A protein surface that sets charged side chains beside short stretches rich in glycine, proline and cysteine poses a mixed chemical problem: a binder must accommodate the charges while also fitting patches that offer little but backbone and small side chains. Such a site on uL24, a protein of the bacterial large ribosomal subunit, was the target of an antibody Fv. All structures and effects on binding described here were computed by structure prediction, and none was measured at the bench.

The target sequence was: MELRTGDRVKVVSGKDRGKESRVAHVYPGKNKVIVEGVATAKRHTKPRGQTMQGGIVDKDMPIDASNVMIVCPSCGPTRIGHQFDMDGRKRRVCVRCGGDL

The starting Fv was: VH: DVQLQESGPSLVKPSQTLSLTCSVTGDSVRFGGWSWIRKFPGNRLEYMGYVNYKGDAYYNPSLKSRISITRDTSKNQYYLDLNSVTTEDTATYYCANVNLDYWGQGTLVTVSA VL: DIVLTQSPATLSVTPGNSVSLSCRASQSVEEYVHWYQQKSHESPRLLIKYASELESGIPSRFSGSGSGTDFTLSINSVETEDFGMYFCQQAKNGIPTFGGGTKLEIK

In silico complex, binder last:
């Protein structure tokens, strides 16, 4: 999983195609992400305790990471490449321009 | 800390080639992407082009026949060559990373007979 | 080419007042607009990414809004250090282009 929480992404497939937002959560083992405001579903909640009522809430559901592209500041939606910095640490870069992601 | 510094002539005659150097410290030009931007008298900015980590260059179409951006990874420098200059090429020239969040201080180049 | 038109060309303001600077694109650039400040004798400084995202280290009196073709940079309670040039830049596709700039000056 190359995507990280906080990445700006564009949805490239499905009913939310074209939406851009931030990655809220990453599920690396399942190759899924939650993107804010994307794949929103209504979820019924059960009453809990004397002060809580059940109801319908909106919840952003996980989508497959292949359904989004990271957004490069310079190039827009792009693919993630990798380079090693002078300290040997791996960094994510735009495959087109080389800019940091 | 990434720092960029432009160097080169401040005066170039018409029809000559303007050649500038950007020296980079705090990162290697072998990584990332590196661009040239200029600001004309009257404060108009023009993106000129970039060279990426693969050594590929991409240029503003308005300059494509005259411009070359190259790098020397052993010196940690990258270069602008602009051929056949006219007085309309008088500008302050900046080097910057491709995401434009690190800029050099700029160097004024005057094209005059 | 995508043309960015900034207005007004010059904006005079008394420190403490708020201002809005306009950037209009010739075609939709979605949210791919960045804003820069350039003070006299300095290099451009990135202020806002993606129309509305404040760059780290930039005072919160700066904010951005807009999408598509119409974008606004707002400065709440202008300080004397804010005077200078402001540029918008599109990053949607092709070669980046800049607006013509707005000069913010003391009234």
């Amino acid at each position: 999983m190359e995507l990280r929480t906080g990445d700006r992404v564009k949805v490239v497939s499905g009913k939310d195609r074209g939406k851009e937002s931030r990655v809220a959560h990453v599920y690396p083992g399942k190759n899924k992400v939650i993107v804010e405001g994307v794949a929103t579903a209504k979820r019924h909640t059960k009453p809990r305790g004397q002060t809580m009522q059940g109801g319908i809430v909106d919840k952003d559901m996980p989508i497959d990471a292949s359904n989004v592209m990271i957004v490069c500041p310079s190039c827009g939606p792009t693919r993630i490449g990798h380079q090693f910095d002078m300290d040997g640490r791996k960094r994510r870069v735009c495959v087109r321009c080389g800019g940091d992601l | 800390d990434v720092q960029l510094q432009e160097s080169g002539p401040s005066l170039v005659k018409p029809s000559q080639t303007l050649s500038l150097t950007c020296s980079v410290t705090g990162d290697s030009v072998r990584f990332g992407g590196w661009s040239w931007i200029r600001k004309f008298p009257g404060n108009r900015l023009e993106y000129m082009g970039y060279v990426n980590y693969k050594g590929d260059a991409y240029y503003n179409p308005s300059l494509k026949s005259r411009i070359s951006i190259t790098r020397d990874t052993s010196k940690n420098q990258y270069y602008l060559d602009l051929n056949s200059v006219t007085t309309e090429d008088t500008a302050t020239y900046y080097c910057a990373n491709v995401n434009l969040d690190y800029w050099g201080q700029g160097t004024l180049v005057t094209v005059s007979a | 080419d995508i043309v960015l038109t900034q207005s007004p060309a010059t904006l005079s303001v008394t420190p403490g007042n708020s201002v809005s600077l306009s950037c209009r694109a010739s075609q939709s650039v979605e949210e791919y607009v960045h804003w820069y400040q350039q003070k006299s004798h300095e290099s451009p400084r990135l202020l806002i990414k993606y129309a509305s995202e404040l760059e780290s280290g930039i005072p919160s009196r700066f904010s951005g809004s807009g999408s598509g073709t119409d974008f606004t940079l707002s400065i709440n309670s202008v300080e004397t250090e804010d005077f200078g040039m402001y540029f918008c830049q599109q990053a949607k596709n092709g070669i980046p282009t800049f607006g013509g700039g707005t000069k913010l000056e003391i009234k």

Heavy- and light-chain residues carry the prefixes H: and L:, and target residues carry none. Numbering runs sequentially along each chain rather than by an antibody convention. In the starting model, the heavy chain lay against Gln83 to Asp85 and the loop from Val95 to Asp100, the light chain faced Arg8, Lys10, Glu20 and Arg22, and both reached Pro73. Each round was compared with the reference, the best design up to that point.

Round 1 combined H:D27Y with H:Y53D and ranked worse. In CDR-H1, H:Asp27 had formed a salt bridge with Arg91. In CDR-H2, H:Tyr53 had packed against Gln83 and Gly98 and hydrogen-bonded to the Val95 backbone. The variant could not be placed reliably on the target, so neither swap could be singled out, and both were dropped.

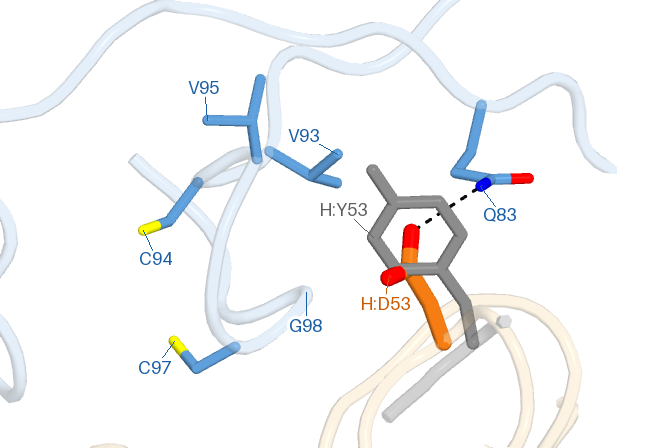
H:Y53D near Gln83, Val95 and Gly98, with the old side chain in gray, the new one in orange and target residues in blue. The close-ups each come from a single predicted structure, whose polar contacts are dashed; the text counts only contacts that most of the models share.

In round 2, H:N99H in CDR-H3 was predicted to be beneficial and became the reference. Like the asparagine, histidine rested against Pro73 and Gly99 and hydrogen-bonded to Ser74 and the Asp100 backbone. Nearby, H:Gly32 gained a backbone hydrogen bond with Gly98 and H:Phe31 reached Arg91, although H:Tyr53 lost its bond to Val95 and H:Asp27 came near the like charge of Asp100. The imidazole ring may have filled the space better while preserving the polar contacts.

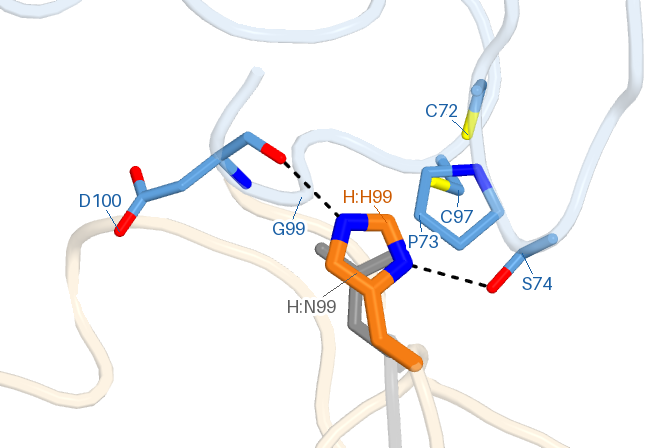
H:N99H among Pro73, Ser74, Gly99 and Asp100.

Round 3 introduced L:Y32I in CDR-L1, and predicted affinity was higher. The tyrosine had hydrogen-bonded to Glu20 and lain against Glu20, Gly76 and Pro77, whereas isoleucine packed only against Val71. However, L:Tyr50 now bonded to the Val71 backbone, L:Ala91 made a backbone bond with Gly76, and L:His34 packed against Pro73. A smaller hydrophobic side chain plausibly let the light chain settle closer. In the heavy chain, the H:Gly32 bond to Gly98 disappeared, as did the approach of H:Asp27 to Asp100. The swap was retained.

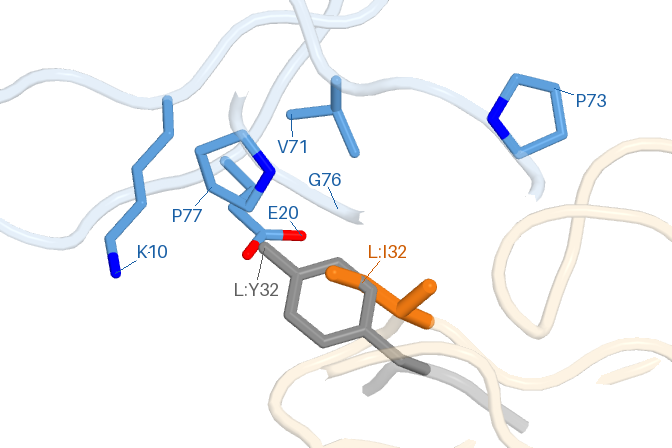
L:Y32I with Glu20, Val71, Gly76 and Pro77.

The CDR-H2 pair H:Y50F and H:Y53N ranked better in round 4, and both swaps entered the reference. Phenylalanine kept the packing on Cys97, which evidently needed no hydroxyl. H:Asn53 gave up the tyrosine's contact with Val93 but stayed against Gln83 and Gly98, adding a hydrogen bond to Gln83, as suits two facing amides. The H:Gly32 bond to Gly98 returned, and H:Tyr58 packed against Arg96. The share of each swap in the gain remained unknown.

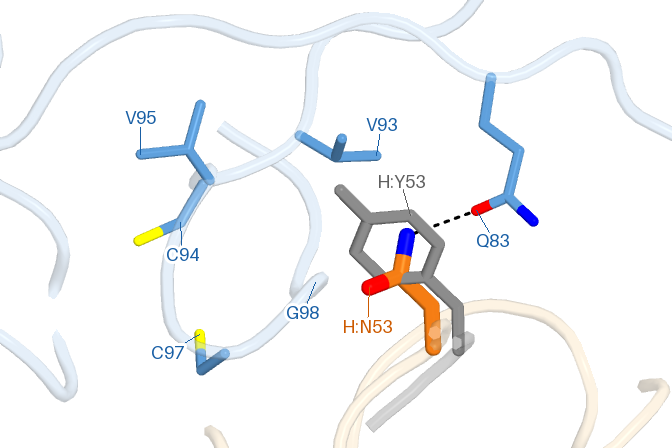
H:Y53N beside Gln83, Val93 and Gly98.

Round 5 tested L:E30D, which was predicted to be neutral. The shorter acid in CDR-L1 no longer packed against Glu20, but it kept the salt bridge with Lys10 and remained close to Glu20's negative charge. With the electrostatics much the same, side-chain length appeared to matter little, and glutamate stayed.

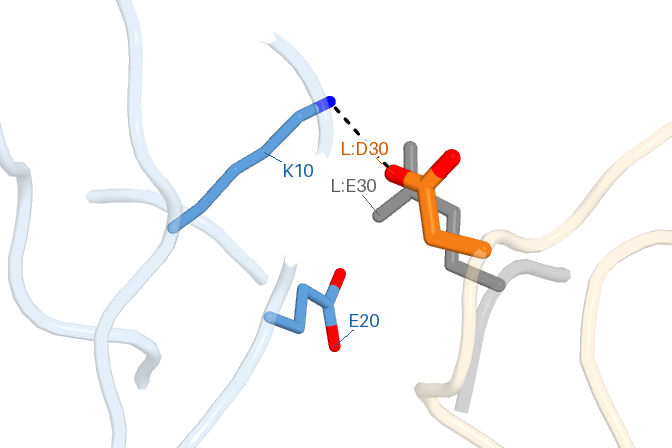
L:E30D next to Lys10 and Glu20.

The reversion H:H99N, in round 6, lowered predicted affinity. Asparagine maintained the bonds to Ser74 and Asp100 and even added a backbone bond to Ser74, but the packing on Gly99 was lost, together with the H:Gly32 bond to Gly98. This supported the inference that histidine contributed through shape as well as hydrogen bonding, and it was kept.

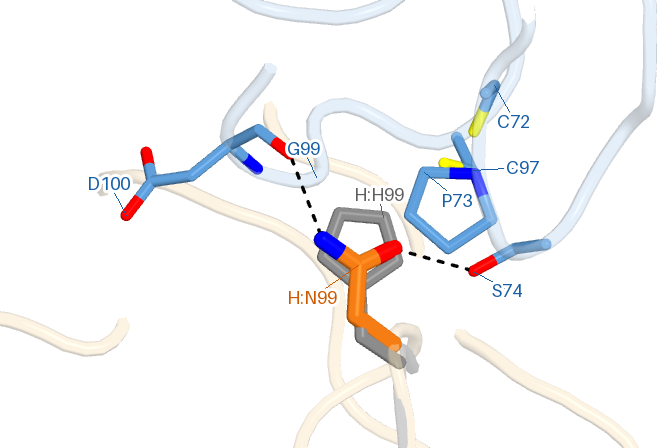
H:H99N with Pro73, Ser74, Gly99 and Asp100.

With H:D27N, round 7 ranked about level with the reference. By then H:Asp27 only grazed Arg91, and asparagine made no persistent contact with the target. Removing the charge probably cost little because the original salt bridge had already lapsed. The swap was not adopted.

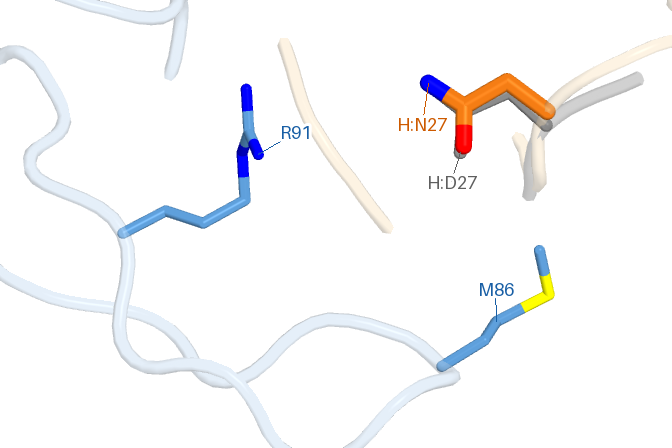
H:D27N in relation to Met86 and Arg91.

Round 8 paired H:F31S with H:N52W and was predicted to be strongly deleterious. H:Phe31 had covered the stretch from Gln83 to Met86, while H:Asn52 had bonded to the Arg96 backbone and packed against Cys97. No dependable binding geometry emerged for the variant, which was discarded. Serine would remove a broad aromatic surface and tryptophan might crowd the loop, but the two effects could not be separated.

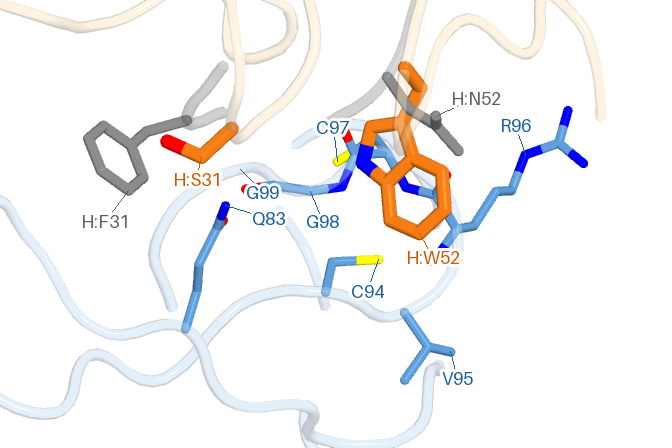
H:N52W and H:F31S overlaid on the earlier design's pose, with Gln83, Arg96 and Cys97.

Predicted affinity was far lower for H:G33N in round 9, and the swap was rejected. This CDR-H1 glycine had lightly brushed Cys97, Gly98 and Gly99, and its replacement left the position of the Fv uncertain. There may have been no room for asparagine so close to the target loop, or the CDR may have needed glycine's backbone freedom.

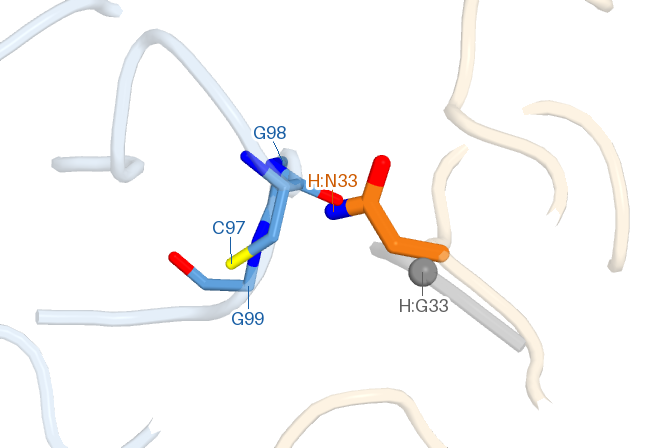
H:G33N superimposed on the earlier design's pose, beside Cys97, Gly98 and Gly99.

In round 10, H:N53R together with H:H99N ranked far worse, and neither was kept. The reference had held Gln83 and Gly98 through H:Asn53, and both target loops through H:His99; the variant gave no trustworthy complex. Since H:H99N alone had been less damaging, the long, charged arginine probably added to the penalty, at least in this combination.

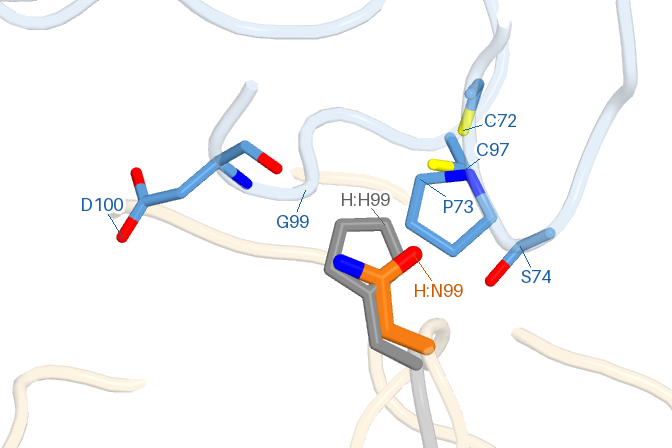
H:H99N placed on the earlier design's pose, near Pro73, Ser74, Gly99 and Asp100.

Round 11 restored tyrosine through L:I32Y and was predicted to be deleterious. The ring regained its hydrogen bond to Glu20 and its packing on Glu20 and Pro77, at the expense of the Val71 contact. L:Tyr50 lost its bond to Val71, H:Asn52 and H:Tyr58 lost their hold on Arg96, and H:Asp27 again approached Asp100. The bulkier residue seemed to shift the whole Fv, outweighing its local bond, so isoleucine remained.

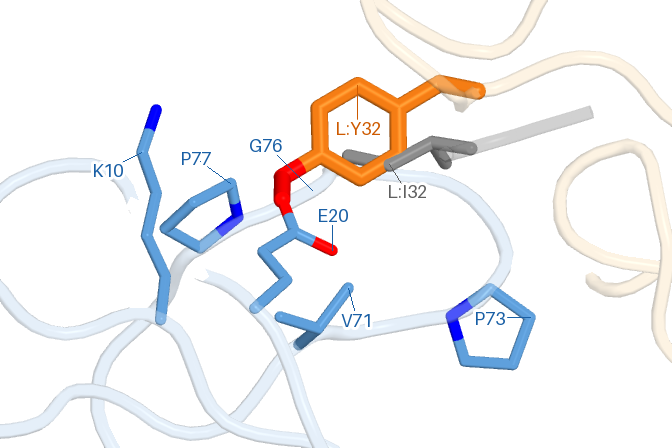
L:I32Y among Glu20, Val71 and Pro77.

For H:H99E, in round 12, predicted affinity fell sharply. Histidine's contacts with Pro73, Ser74, Gly99 and Asp100 gave way to a complex too uncertain to interpret. A carboxylate would be expected to fare poorly beside Asp100, and it could not donate hydrogen bonds as histidine and asparagine could. The reference stood.

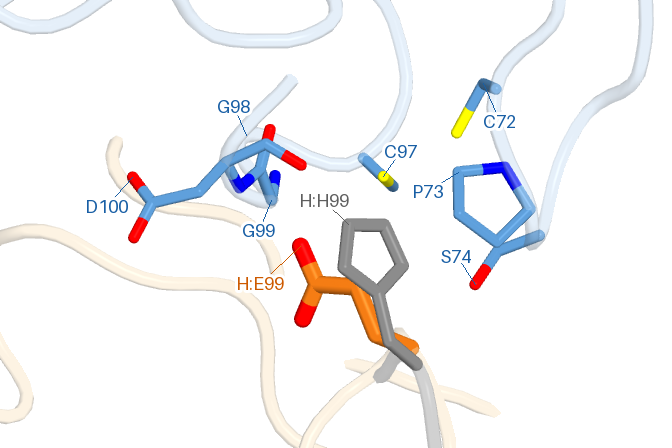
H:H99E laid over the earlier design's pose, with Pro73, Ser74, Gly99 and Asp100.

H:N52E ranked worse in round 13 and was set aside. Glutamate lost the bond to the Arg96 backbone and scarcely reached Cys97, and no salt bridge with Arg96 formed in compensation. The contacts of H:Tyr58 with Arg96 and of L:Ala91 with Gly76 also vanished. The position appeared to favor a compact, neutral amide over a longer acid.

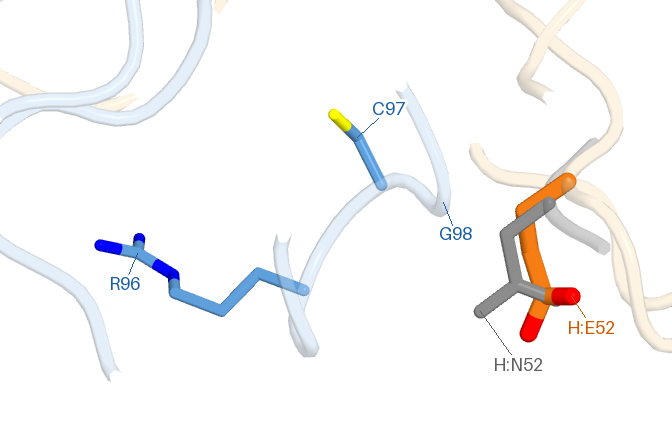
H:N52E facing Arg96, Cys97 and Gly98.

Round 14 removed a side chain with H:D27G, leaving predicted affinity essentially unchanged. The marginal contact with Arg91 was lost, and H:Phe50 picked up packing on Arg96. As with asparagine, the result suggested that this position had become peripheral. Aspartate was retained.

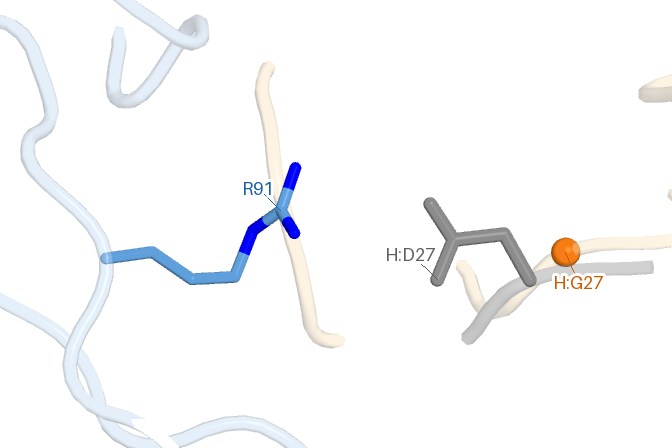
H:D27G and Arg91.

In round 15, L:K92F in CDR-L3 was predicted to be neutral and was not carried forward. Lysine had only skimmed Cys75, Gly76 and Pro77, and phenylalanine likewise skimmed Cys75 and Gly76. The ring apparently found no surface against which to bury itself.

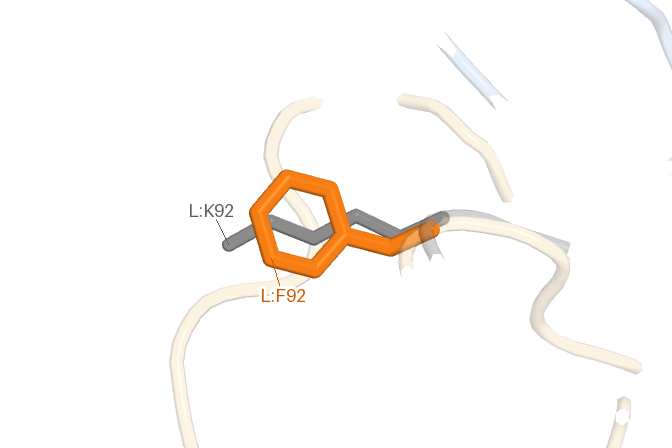
L:K92F, with no target residue near enough to be drawn.

The best design overall was thus the reference established in round 4, carrying H:Y50F, H:Y53N, H:N99H and L:Y32I. It ranked far better than the starting Fv, and its interface was modelled with confidence.

Its sequence was: VH: DVQLQESGPSLVKPSQTLSLTCSVTGDSVRFGGWSWIRKFPGNRLEYMGFVNNKGDAYYNPSLKSRISITRDTSKNQYYLDLNSVTTEDTATYYCANVHLDYWGQGTLVTVSA VL: DIVLTQSPATLSVTPGNSVSLSCRASQSVEEIVHWYQQKSHESPRLLIKYASELESGIPSRFSGSGSGTDFTLSINSVETEDFGMYFCQQAKNGIPTFGGGTKLEIK

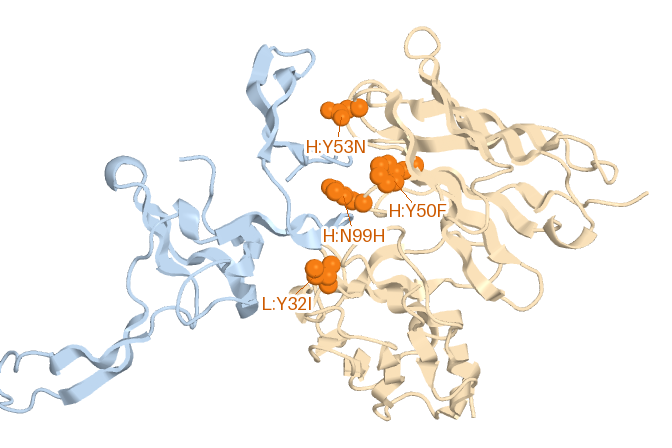
The complete final complex, with the target in pale blue, the binder in pale orange and the side chains changed from the start as orange spheres.

Taken together, the predictions favored a close fit to the target's backbone from Val71 to Gly76 and from Arg96 to Asp100. H:His99, a ring able to hydrogen-bond, spanned both segments, while L:Ile32 supplied a compact hydrophobic contact with Val71. Glycine was preferred at H:33 and asparagine at H:52, and the combination of H:Phe50 on Cys97 with H:Asn53 on Gln83 was favored over two tyrosines. H:Phe31 covered Gln83 to Met86, and light-chain acids met Arg8 and Lys10, although these contributions were never isolated. Either acid served at L:30, and the single swaps at H:27 and L:92 made little difference. The predictions disfavored acids at H:52 and H:99, asparagine at H:33 and tyrosine at L:32, and, less certainly because they were tested only in pairs, charged residues at H:53 and the combination of a small H:31 with a bulky H:52.